User: The target is an ArsR family transcriptional regulator from Thermogladius.

Target sequence: MVIEEVLAKPEGILESELLEILKKKHDLEVSKPELYQALIKLELNGFITSEFIGKELKIRPSKTLMSQLTGY

Starting minibinder: SKLKEYLALIKSFDPDNPEERKKFLKAMIKFLDELEEEASDSSKDAIKLLKKLFKDFLKNGEKAPPSAKFTTAVKWAEKFIIAILDDN

A model of the two together, with the target as the first chain:
Amino acid sequence: MVIEEVLAKPEGILESELLEILKKKHDLEVSKPELYQALIKLELNGFITSEFIGKELKIRPSKTLMSQLTGY
Amino acid sequence: SKLKEYLALIKSFDPDNPEERKKFLKAMIKFLDELEEEASDSSKDAIKLLKKLFKDFLKNGEKAPPSAKFTTAVKWAEKFIIAILDDN
Repeated sequence: MVIEEVLAKPEGILESELLEILKKKHDLEVSKPELYQALIKLELNGFITSEFIGKELKIRPSKTLMSQLTGY
Repeated sequence: SKLKEYLALIKSFDPDNPEERKKFLKAMIKFLDELEEEASDSSKDAIKLLKKLFKDFLKNGEKAPPSAKFTTAVKWAEKFIIAILDDN
């Protein structure tokens, strides 16, 4: 679910946007701590990157993940 | 406040200085220990994950940890502090 929504917005998705999409599209009421744990694991494994925009993190798919999914 | 002191440390320490890095890692582990004590059960897993990372980095002693994993761990520690301050 999380990785699918990150992939759907390769230009980046904010934490708040990601929580809202999970609620709206997937009927998932994910807590912030649960989201952070998932994001930390994904970033450590090299699937996403995160960057501060103000006080929020903006989440993007990693270059490595994008190349794997495009078959090159 | 104590949280603002941790935040200032994140922004000011020299990660290439082994002594500053060790002091920083010990401070982050202490911060995360304190946070875990007050945390809900649902929050504890994320705190434990980050704390384990800092403990693993500290085990490497004088060697610099892998840059990408270190940067990730510090960034998420900063995020936890900002989230707590924002709730107040």

Model: All structures and outcomes here are computed by prediction, not measured in an assay.

User: Can you tell me whether the binder substitutions S to Y at position 43, L to Y at 49 and K to W at 79 improve predicted affinity?

Model: No, predicted affinity drops, so the starting sequence remains the working design. Both tyrosines reach more of the target, but W79 gives up lysine's salt bridge to the target's E15. That charge pair may matter more than the added packing.

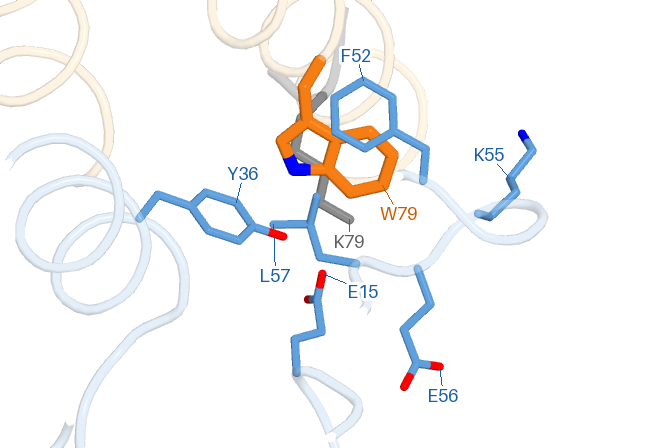
K to W at 79 near target E15, Y36 and F52, with the old side chain gray, the new one orange and target residues blue. Each close-up shows one of several predicted models, with close polar atoms joined by dashes; the text goes by what most predictions agree on, which may be fewer bonds.

User: Might the variant with S to D at position 42, L to F at 53 and F to N at 80 be expected to bind more poorly?

Model: Yes, much poorer binding is expected. The binder's F80, in helix 4, lies against the target's Y36 and I40, whereas the small, polar asparagine only grazes Y36. Lost hydrophobic cover is a plausible cause, since F53 still meets the target's L44 and D42 moves closer to its P33.

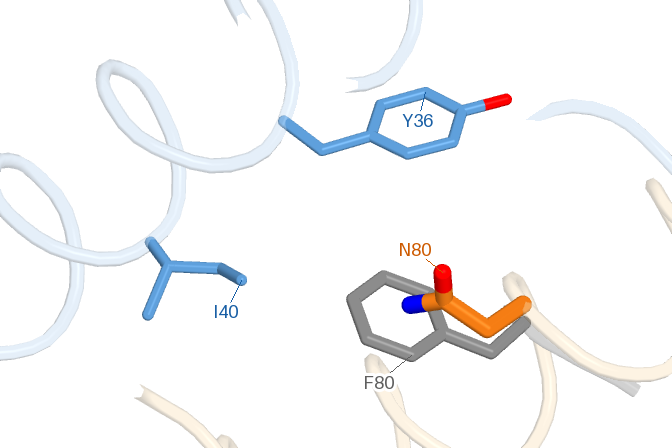
F to N at 80, with target Y36 and I40.

User: Do D to H at position 45, T to I at 72 and E to F at 78 make this a better binder?

Model: No, a worse one, by prediction. All three keep their previous partners, and the binder's A46 slips off the target's Q37. The contacts offer little explanation.

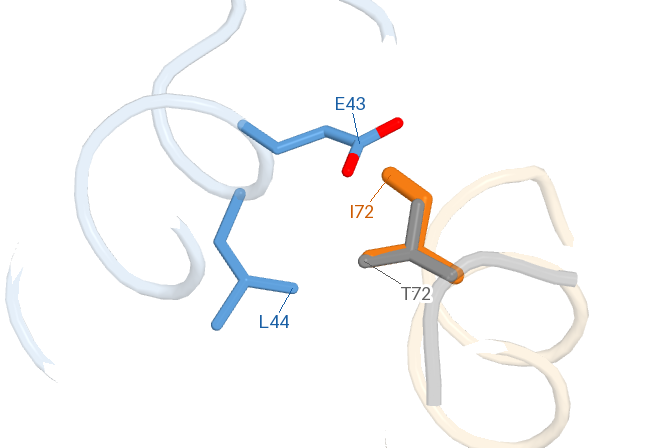
T to I at 72, with target E43 and L44.

User: Is affinity predicted to improve with K to W at position 75, K to F at 79 and F to Q at 80?

Model: No, predicted affinity drops sharply, and the variant has no reliable modelled placement. In the working design, K75 forms a salt bridge with the target's E43 and hydrogen bonds to its S50, while K79 pairs with its E15. Aromatic rings cannot replace those charges, and glutamine removes the ring at 80 too, so several losses probably combine.

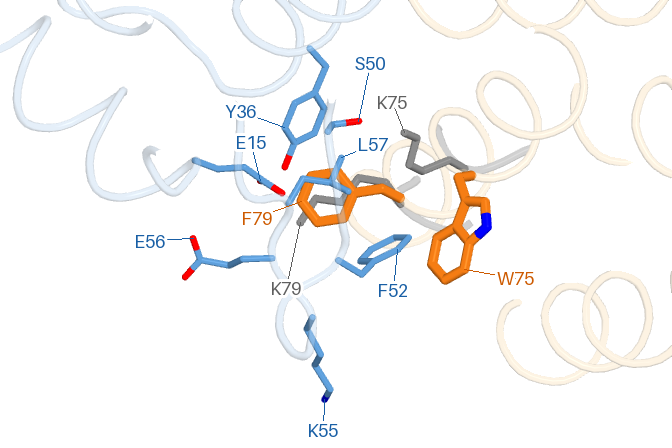
K to F at 79 and K to W at 75, laid onto the earlier design's pose, with target E15, Y36, S50 and F52.

User: Should we expect poorer binding from A to S at position 46, E to Q at 78 and D to E at 86?

Model: Yes, poorer binding is expected. S46 and Q78 loosen their hold on the target's Q37 and F52, respectively, and the acid at 86 switches from the target's K55 to K32. Looser packing may be responsible, despite some new contacts elsewhere.

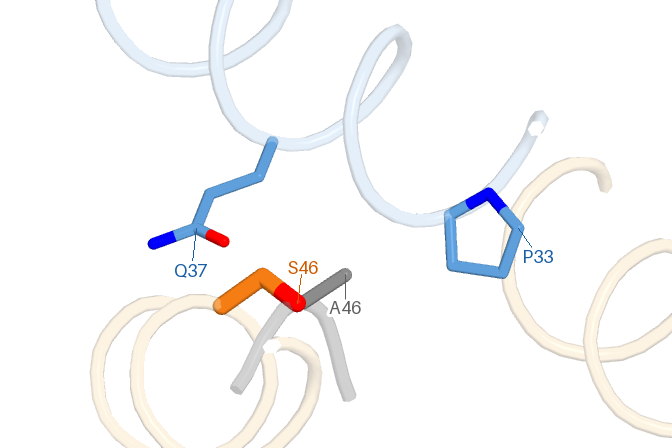
A to S at 46, with target P33 and Q37.

User: Is the binder better with A to L at position 46, W to Y at 76 and E to R at 78?

Model: Yes, it is predicted to be, and this variant becomes the working design. In helix 3, alanine reaches only the target's Q37, while leucine also covers P33 and Y36. Y76 keeps tryptophan's contacts with the target's L39, I40 and L57 and its hydrogen bond to E43, and adds one to S50. R78 still rests on the target's F52. Fuller packing and the new hydrogen bond could both help, but their effects are not separated.

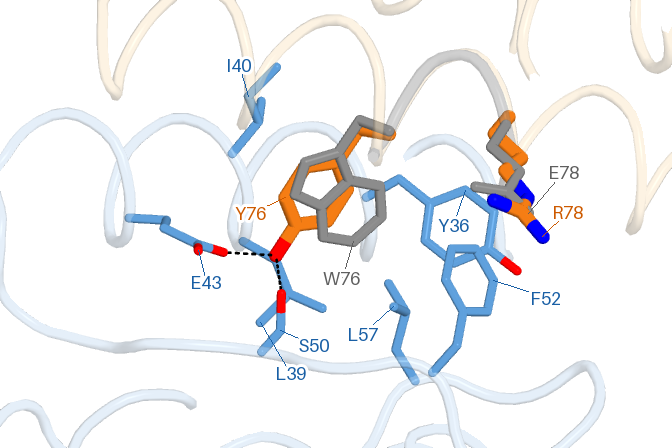
W to Y at 76 and E to R at 78, with target L39, I40, E43, S50 and F52.

User: Can you tell me whether K to F at position 79, F to L at 80 and A to W at 83 raise predicted affinity?

Model: No, it falls steeply. F79 packs broadly but cannot make the salt bridge to the target's E15 or the hydrogen bond to Y36, and L80 has no lasting target contact. W83 reaches the target's K32 and P33, apparently without compensating.

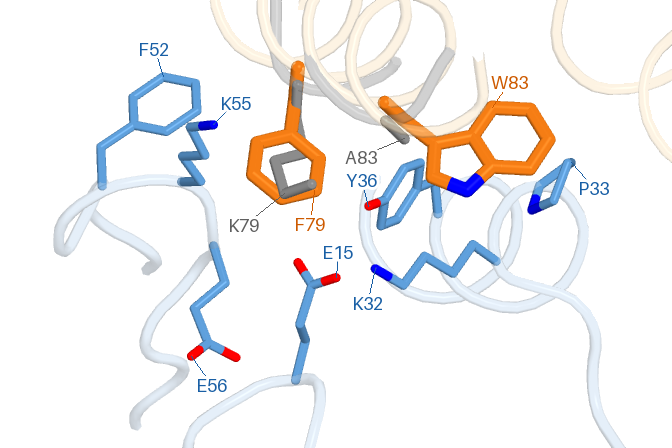
K to F at 79 and A to W at 83, with target E15, K32, P33 and Y36.

User: Might K to V at position 69, K to N at 75 and A to D at 83 be expected to weaken binding?

Model: Yes, weaker binding is expected. V69 stays on the target's L44, but the short, neutral N75 loses the links to E43 and S50, as does the binder's neighboring Y76. This suggests a shared network that needs lysine's reach and charge. D83 pairs with the target's K32 but also sits near the like-charged E15.

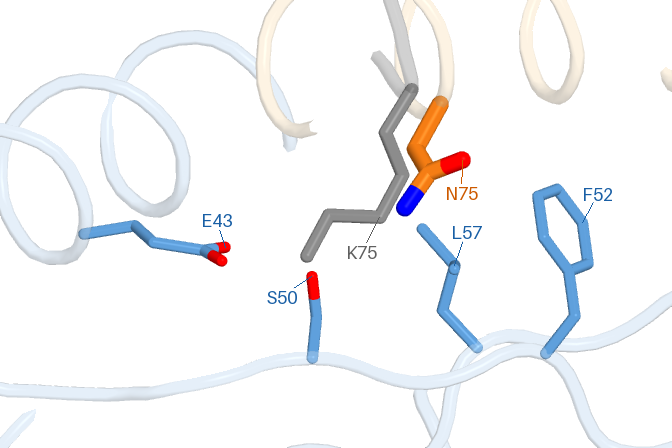
K to N at 75, with target E43, S50, F52 and L57.

User: Do D to G at position 45, L to I at 53 and K to N at 79 make a better binder?

Model: No, the prediction is a worse one. N79 hydrogen bonds to the target's E15, but the salt bridge is gone, and I53 only brushes the L44 that leucine packs against. Either could contribute, as could glycine's tendency to destabilize a helix.

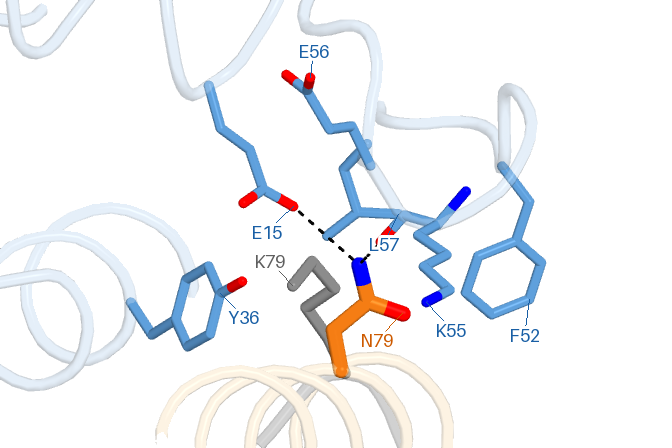
K to N at 79, with target E15, Y36, F52 and K55.

User: Does predicted affinity improve with L to V at position 53, K to E at 75 and D to N at 86?

Model: No, it drops a long way, and no dependable complex emerges. Glutamate puts a negative charge where lysine pairs with the target's E43, so repulsion is a reasonable inference. The variant also shortens the side chain facing the target's L44 and neutralizes the partner of its K55.

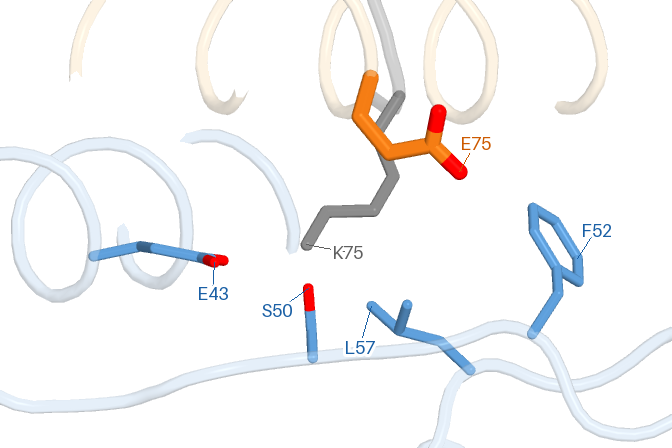
K to E at 75, with target E43, S50, F52 and L57.

User: Might the variant with S to R at position 43, L to N at 46 and I to T at 82 be expected to bind more poorly?

Model: Yes, far poorer binding is expected. N46 hydrogen bonds to the target's P33 backbone and Q37 but no longer packs against P33 and Y36. T82 loses isoleucine's contacts with the target's F52 and K55, the binder's D86 loses its salt bridge, and R43 hardly reaches P33. These surfaces seem to prefer nonpolar cover.

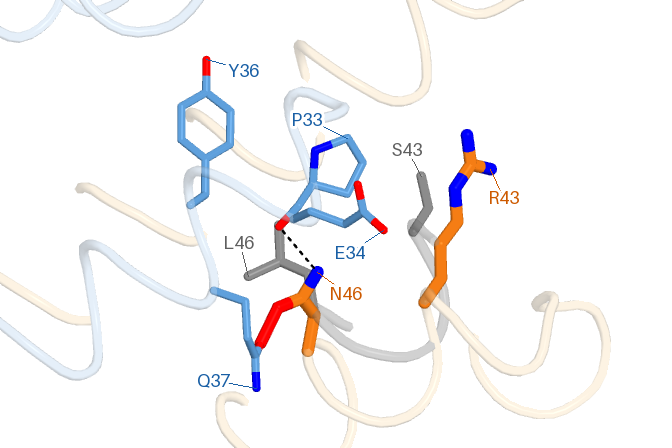
L to N at 46 and S to R at 43, with target P33, Y36 and Q37.

User: Do L to Y at position 46, L to V at 53 and D to N at 86 give a better binder?

Model: No, a worse one is predicted. Y46 lets go of the target's P33, the shorter V53 scarcely reaches L44, and N86 cannot form the salt bridge to K55. Since the complex still forms in the model with V53 and N86, the earlier collapse points more toward E75.

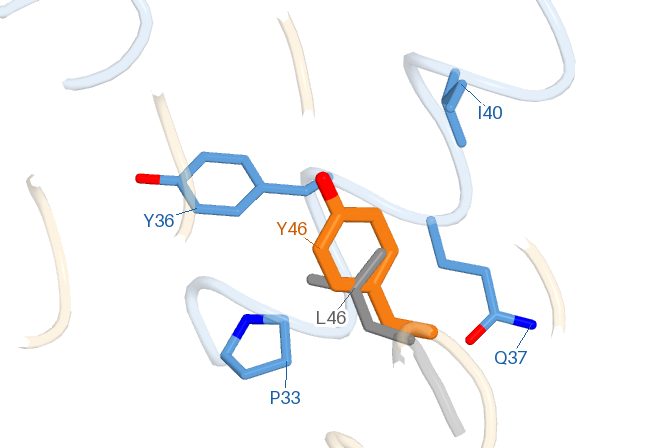
L to Y at 46, with target P33, Y36, Q37 and I40.

User: Can you tell me whether K to N at position 75, K to Y at 79 and I to D at 82 improve predicted affinity?

Model: No, it drops greatly. N75 and D82 make no sustained target contact. Y79 packs against the target's Y36, F52 and L57 but leaves E15 unpaired. Helix 4 thus loses both lysine salt bridges and a hydrophobic contact, which probably add up.

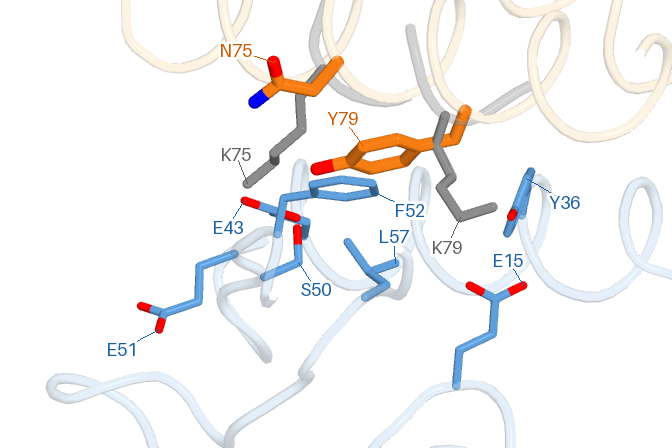
K to Y at 79 and K to N at 75, with target E15, Y36, E43, S50 and F52.

User: Would you expect poorer binding with S to A at position 43, I to L at 82 and D to E at 86?

Model: No; predicted binding is similar, and the working design is unchanged. A43 still touches the target's P33, L82 still covers F52 and K55, and E86 trades a salt bridge with K55 for one with K32. Keeping similar chemistry appears sufficient here.

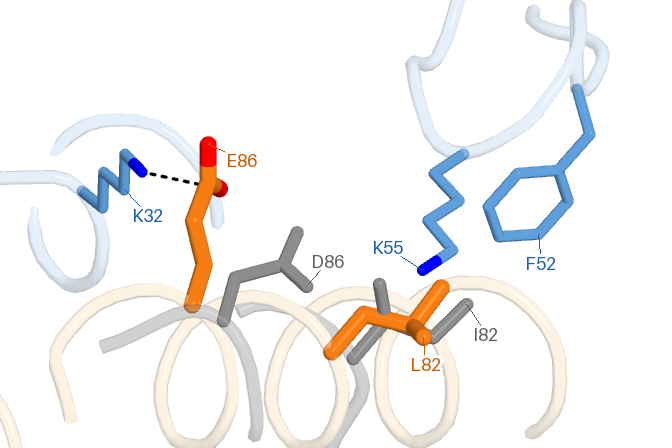
I to L at 82 and D to E at 86, with target K32, F52 and K55.

User: Do S to P at position 42, L to R at 49 and I to F at 82 make this a better binder?

Model: No, a worse one, according to the prediction. R49 keeps leucine's contacts with the target's I40 and K41 but brings a positive charge close to that lysine, which may be the cost. P42 adds contact with the target's P33, and F82 keeps isoleucine's partners.

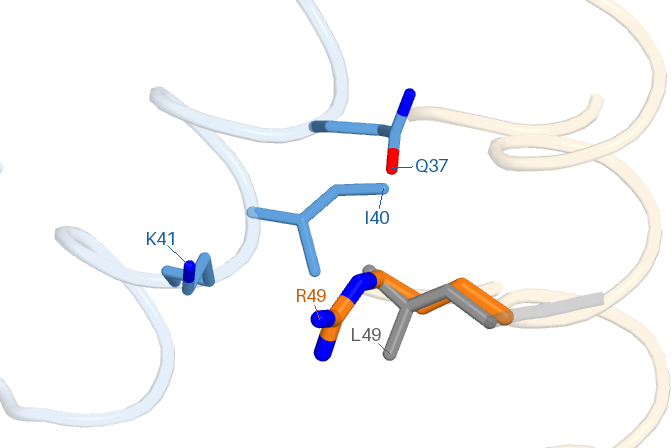
L to R at 49, with target Q37, I40 and K41.

User: Is affinity predicted to improve with Y to M at position 6, L to F at 49 and K to R at 79?

Model: Yes, predicted affinity improves, making this the working design. F49 gives up the target's Q37 but extends across I40 and K41 to the hydrophobic L44. R79 retains the salt bridge to the target's E15 and the hydrogen bond to Y36, while adding packing on K55 and E56 and a hydrogen bond to the K55 backbone. Arginine's broad, charged tip may suit this site despite the target's nearby K32. Position 6, in helix 1, stays off the interface, and no single substitution can be credited.

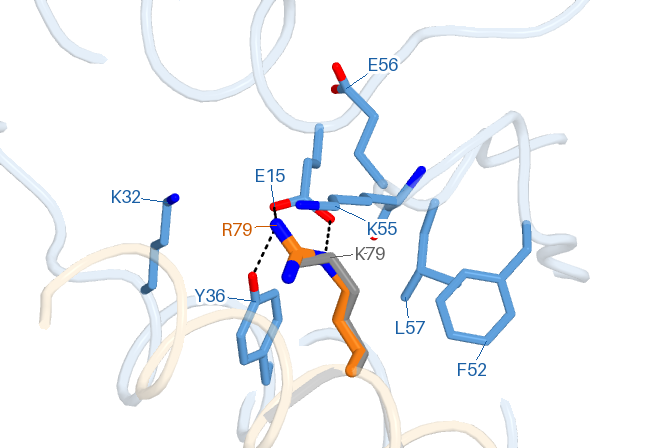
K to R at 79, with target E15, K32, Y36, K55 and E56.

User: Might F to Y at position 49, F to S at 80 and A to Y at 83 be expected to weaken binding?

Model: Yes, much weaker binding is expected. Y49 loses the target's L44, and S80 leaves P33 and only skims Y36. Y83 packs against both of those and K32, yet apparently cannot stand in for F80. Every variant replacing that phenylalanine fares much worse in prediction, though always alongside other substitutions.

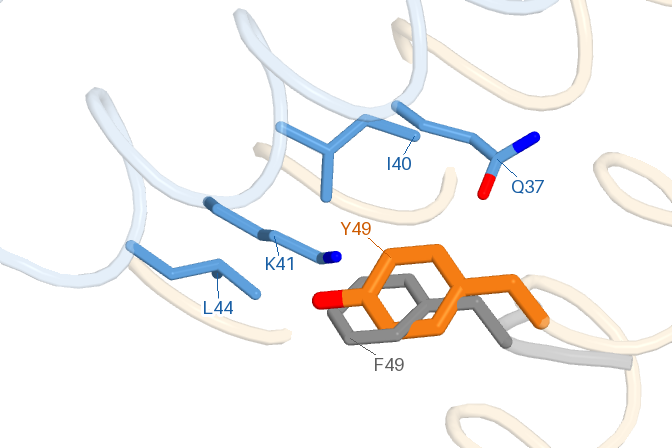
F to Y at 49, with target I40, K41 and L44.

User: Is the binder better with F to W at position 49, T to V at 72 and K to N at 75?

Model: No, it is predicted to be far worse. N75 loses all of lysine's steady contacts, including those with the target's E43 and S50. W49 shifts from the target's L44 toward Q37, and V72 also leaves L44. Both the polar network and the hydrophobic packing seem to suffer.

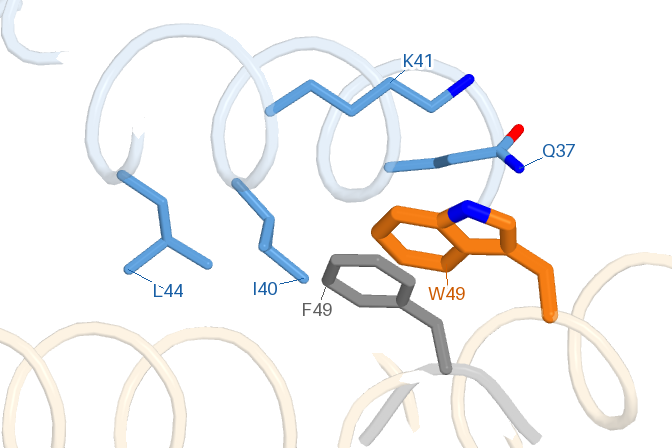
F to W at 49, with target Q37, I40, K41 and L44.

User: Can you tell me whether P to I at position 15, A to K at 68 and T to V at 72 improve predicted affinity?

Model: No, predicted affinity is steady, so these are not carried forward. Binder positions 15 and 68 have no regular target contact before or after, and V72 meets the target's E43 and L44 as threonine does. Valine looks tolerated, suggesting that the previous drop owes more to N75 or W49.

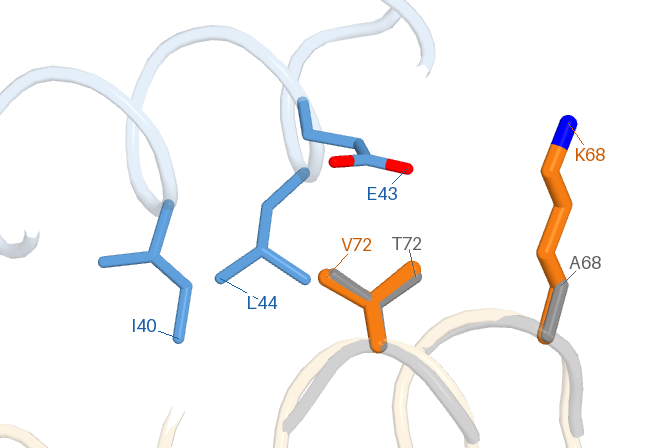
T to V at 72 and A to K at 68, with target I40, E43 and L44.

User: Which design is best overall, and what does this target want from a binder?

Model: The best is the working design carrying M6, L46, F49, Y76, R78 and R79. It is predicted to bind far better than the start, with a confidently modelled interface.

Final sequence: SKLKEMLALIKSFDPDNPEERKKFLKAMIKFLDELEEEASDSSKDLIKFLKKLFKDFLKNGEKAPPSAKFTTAVKYARRFIIAILDDN

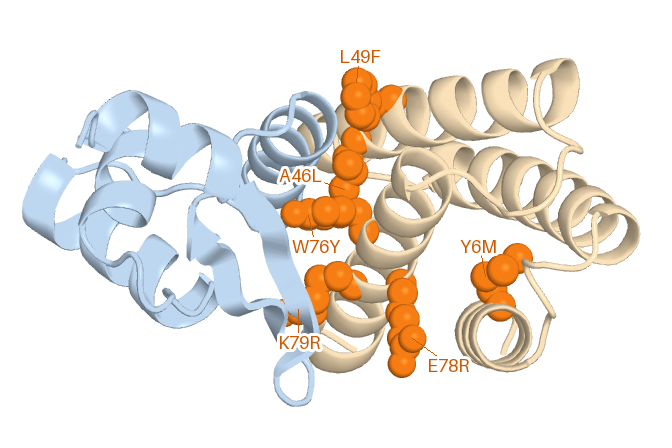
The whole final complex, with the target pale blue, the binder pale orange and side chains that differ from the start as orange spheres.

The predictions favor long, positive side chains on helix 4: lysine at 75 for the target's E43 and S50, and arginine or lysine at 79 for its E15. Between them, they favor tyrosine at 76, packing on the target's L39, I40 and L57 while hydrogen bonding to E43 and S50.

Around that center, they favor nonpolar cover: leucine at 46 and phenylalanine at 80 over the target's P33 and Y36, phenylalanine at 49 and leucine at 53 against its L44, and isoleucine or leucine at 82 on its F52 and K55. An acid at 86 can pair with the target's K55 or K32.

The predictions disfavor removing the positive charge at 75 or 79, even for a large aromatic ring, replacing F80, putting small polar residues at 46 or 82, and placing arginine at 49 beside the target's K41. Because the substitutions come in groups, each preference is an inference, best supported where several variants agree.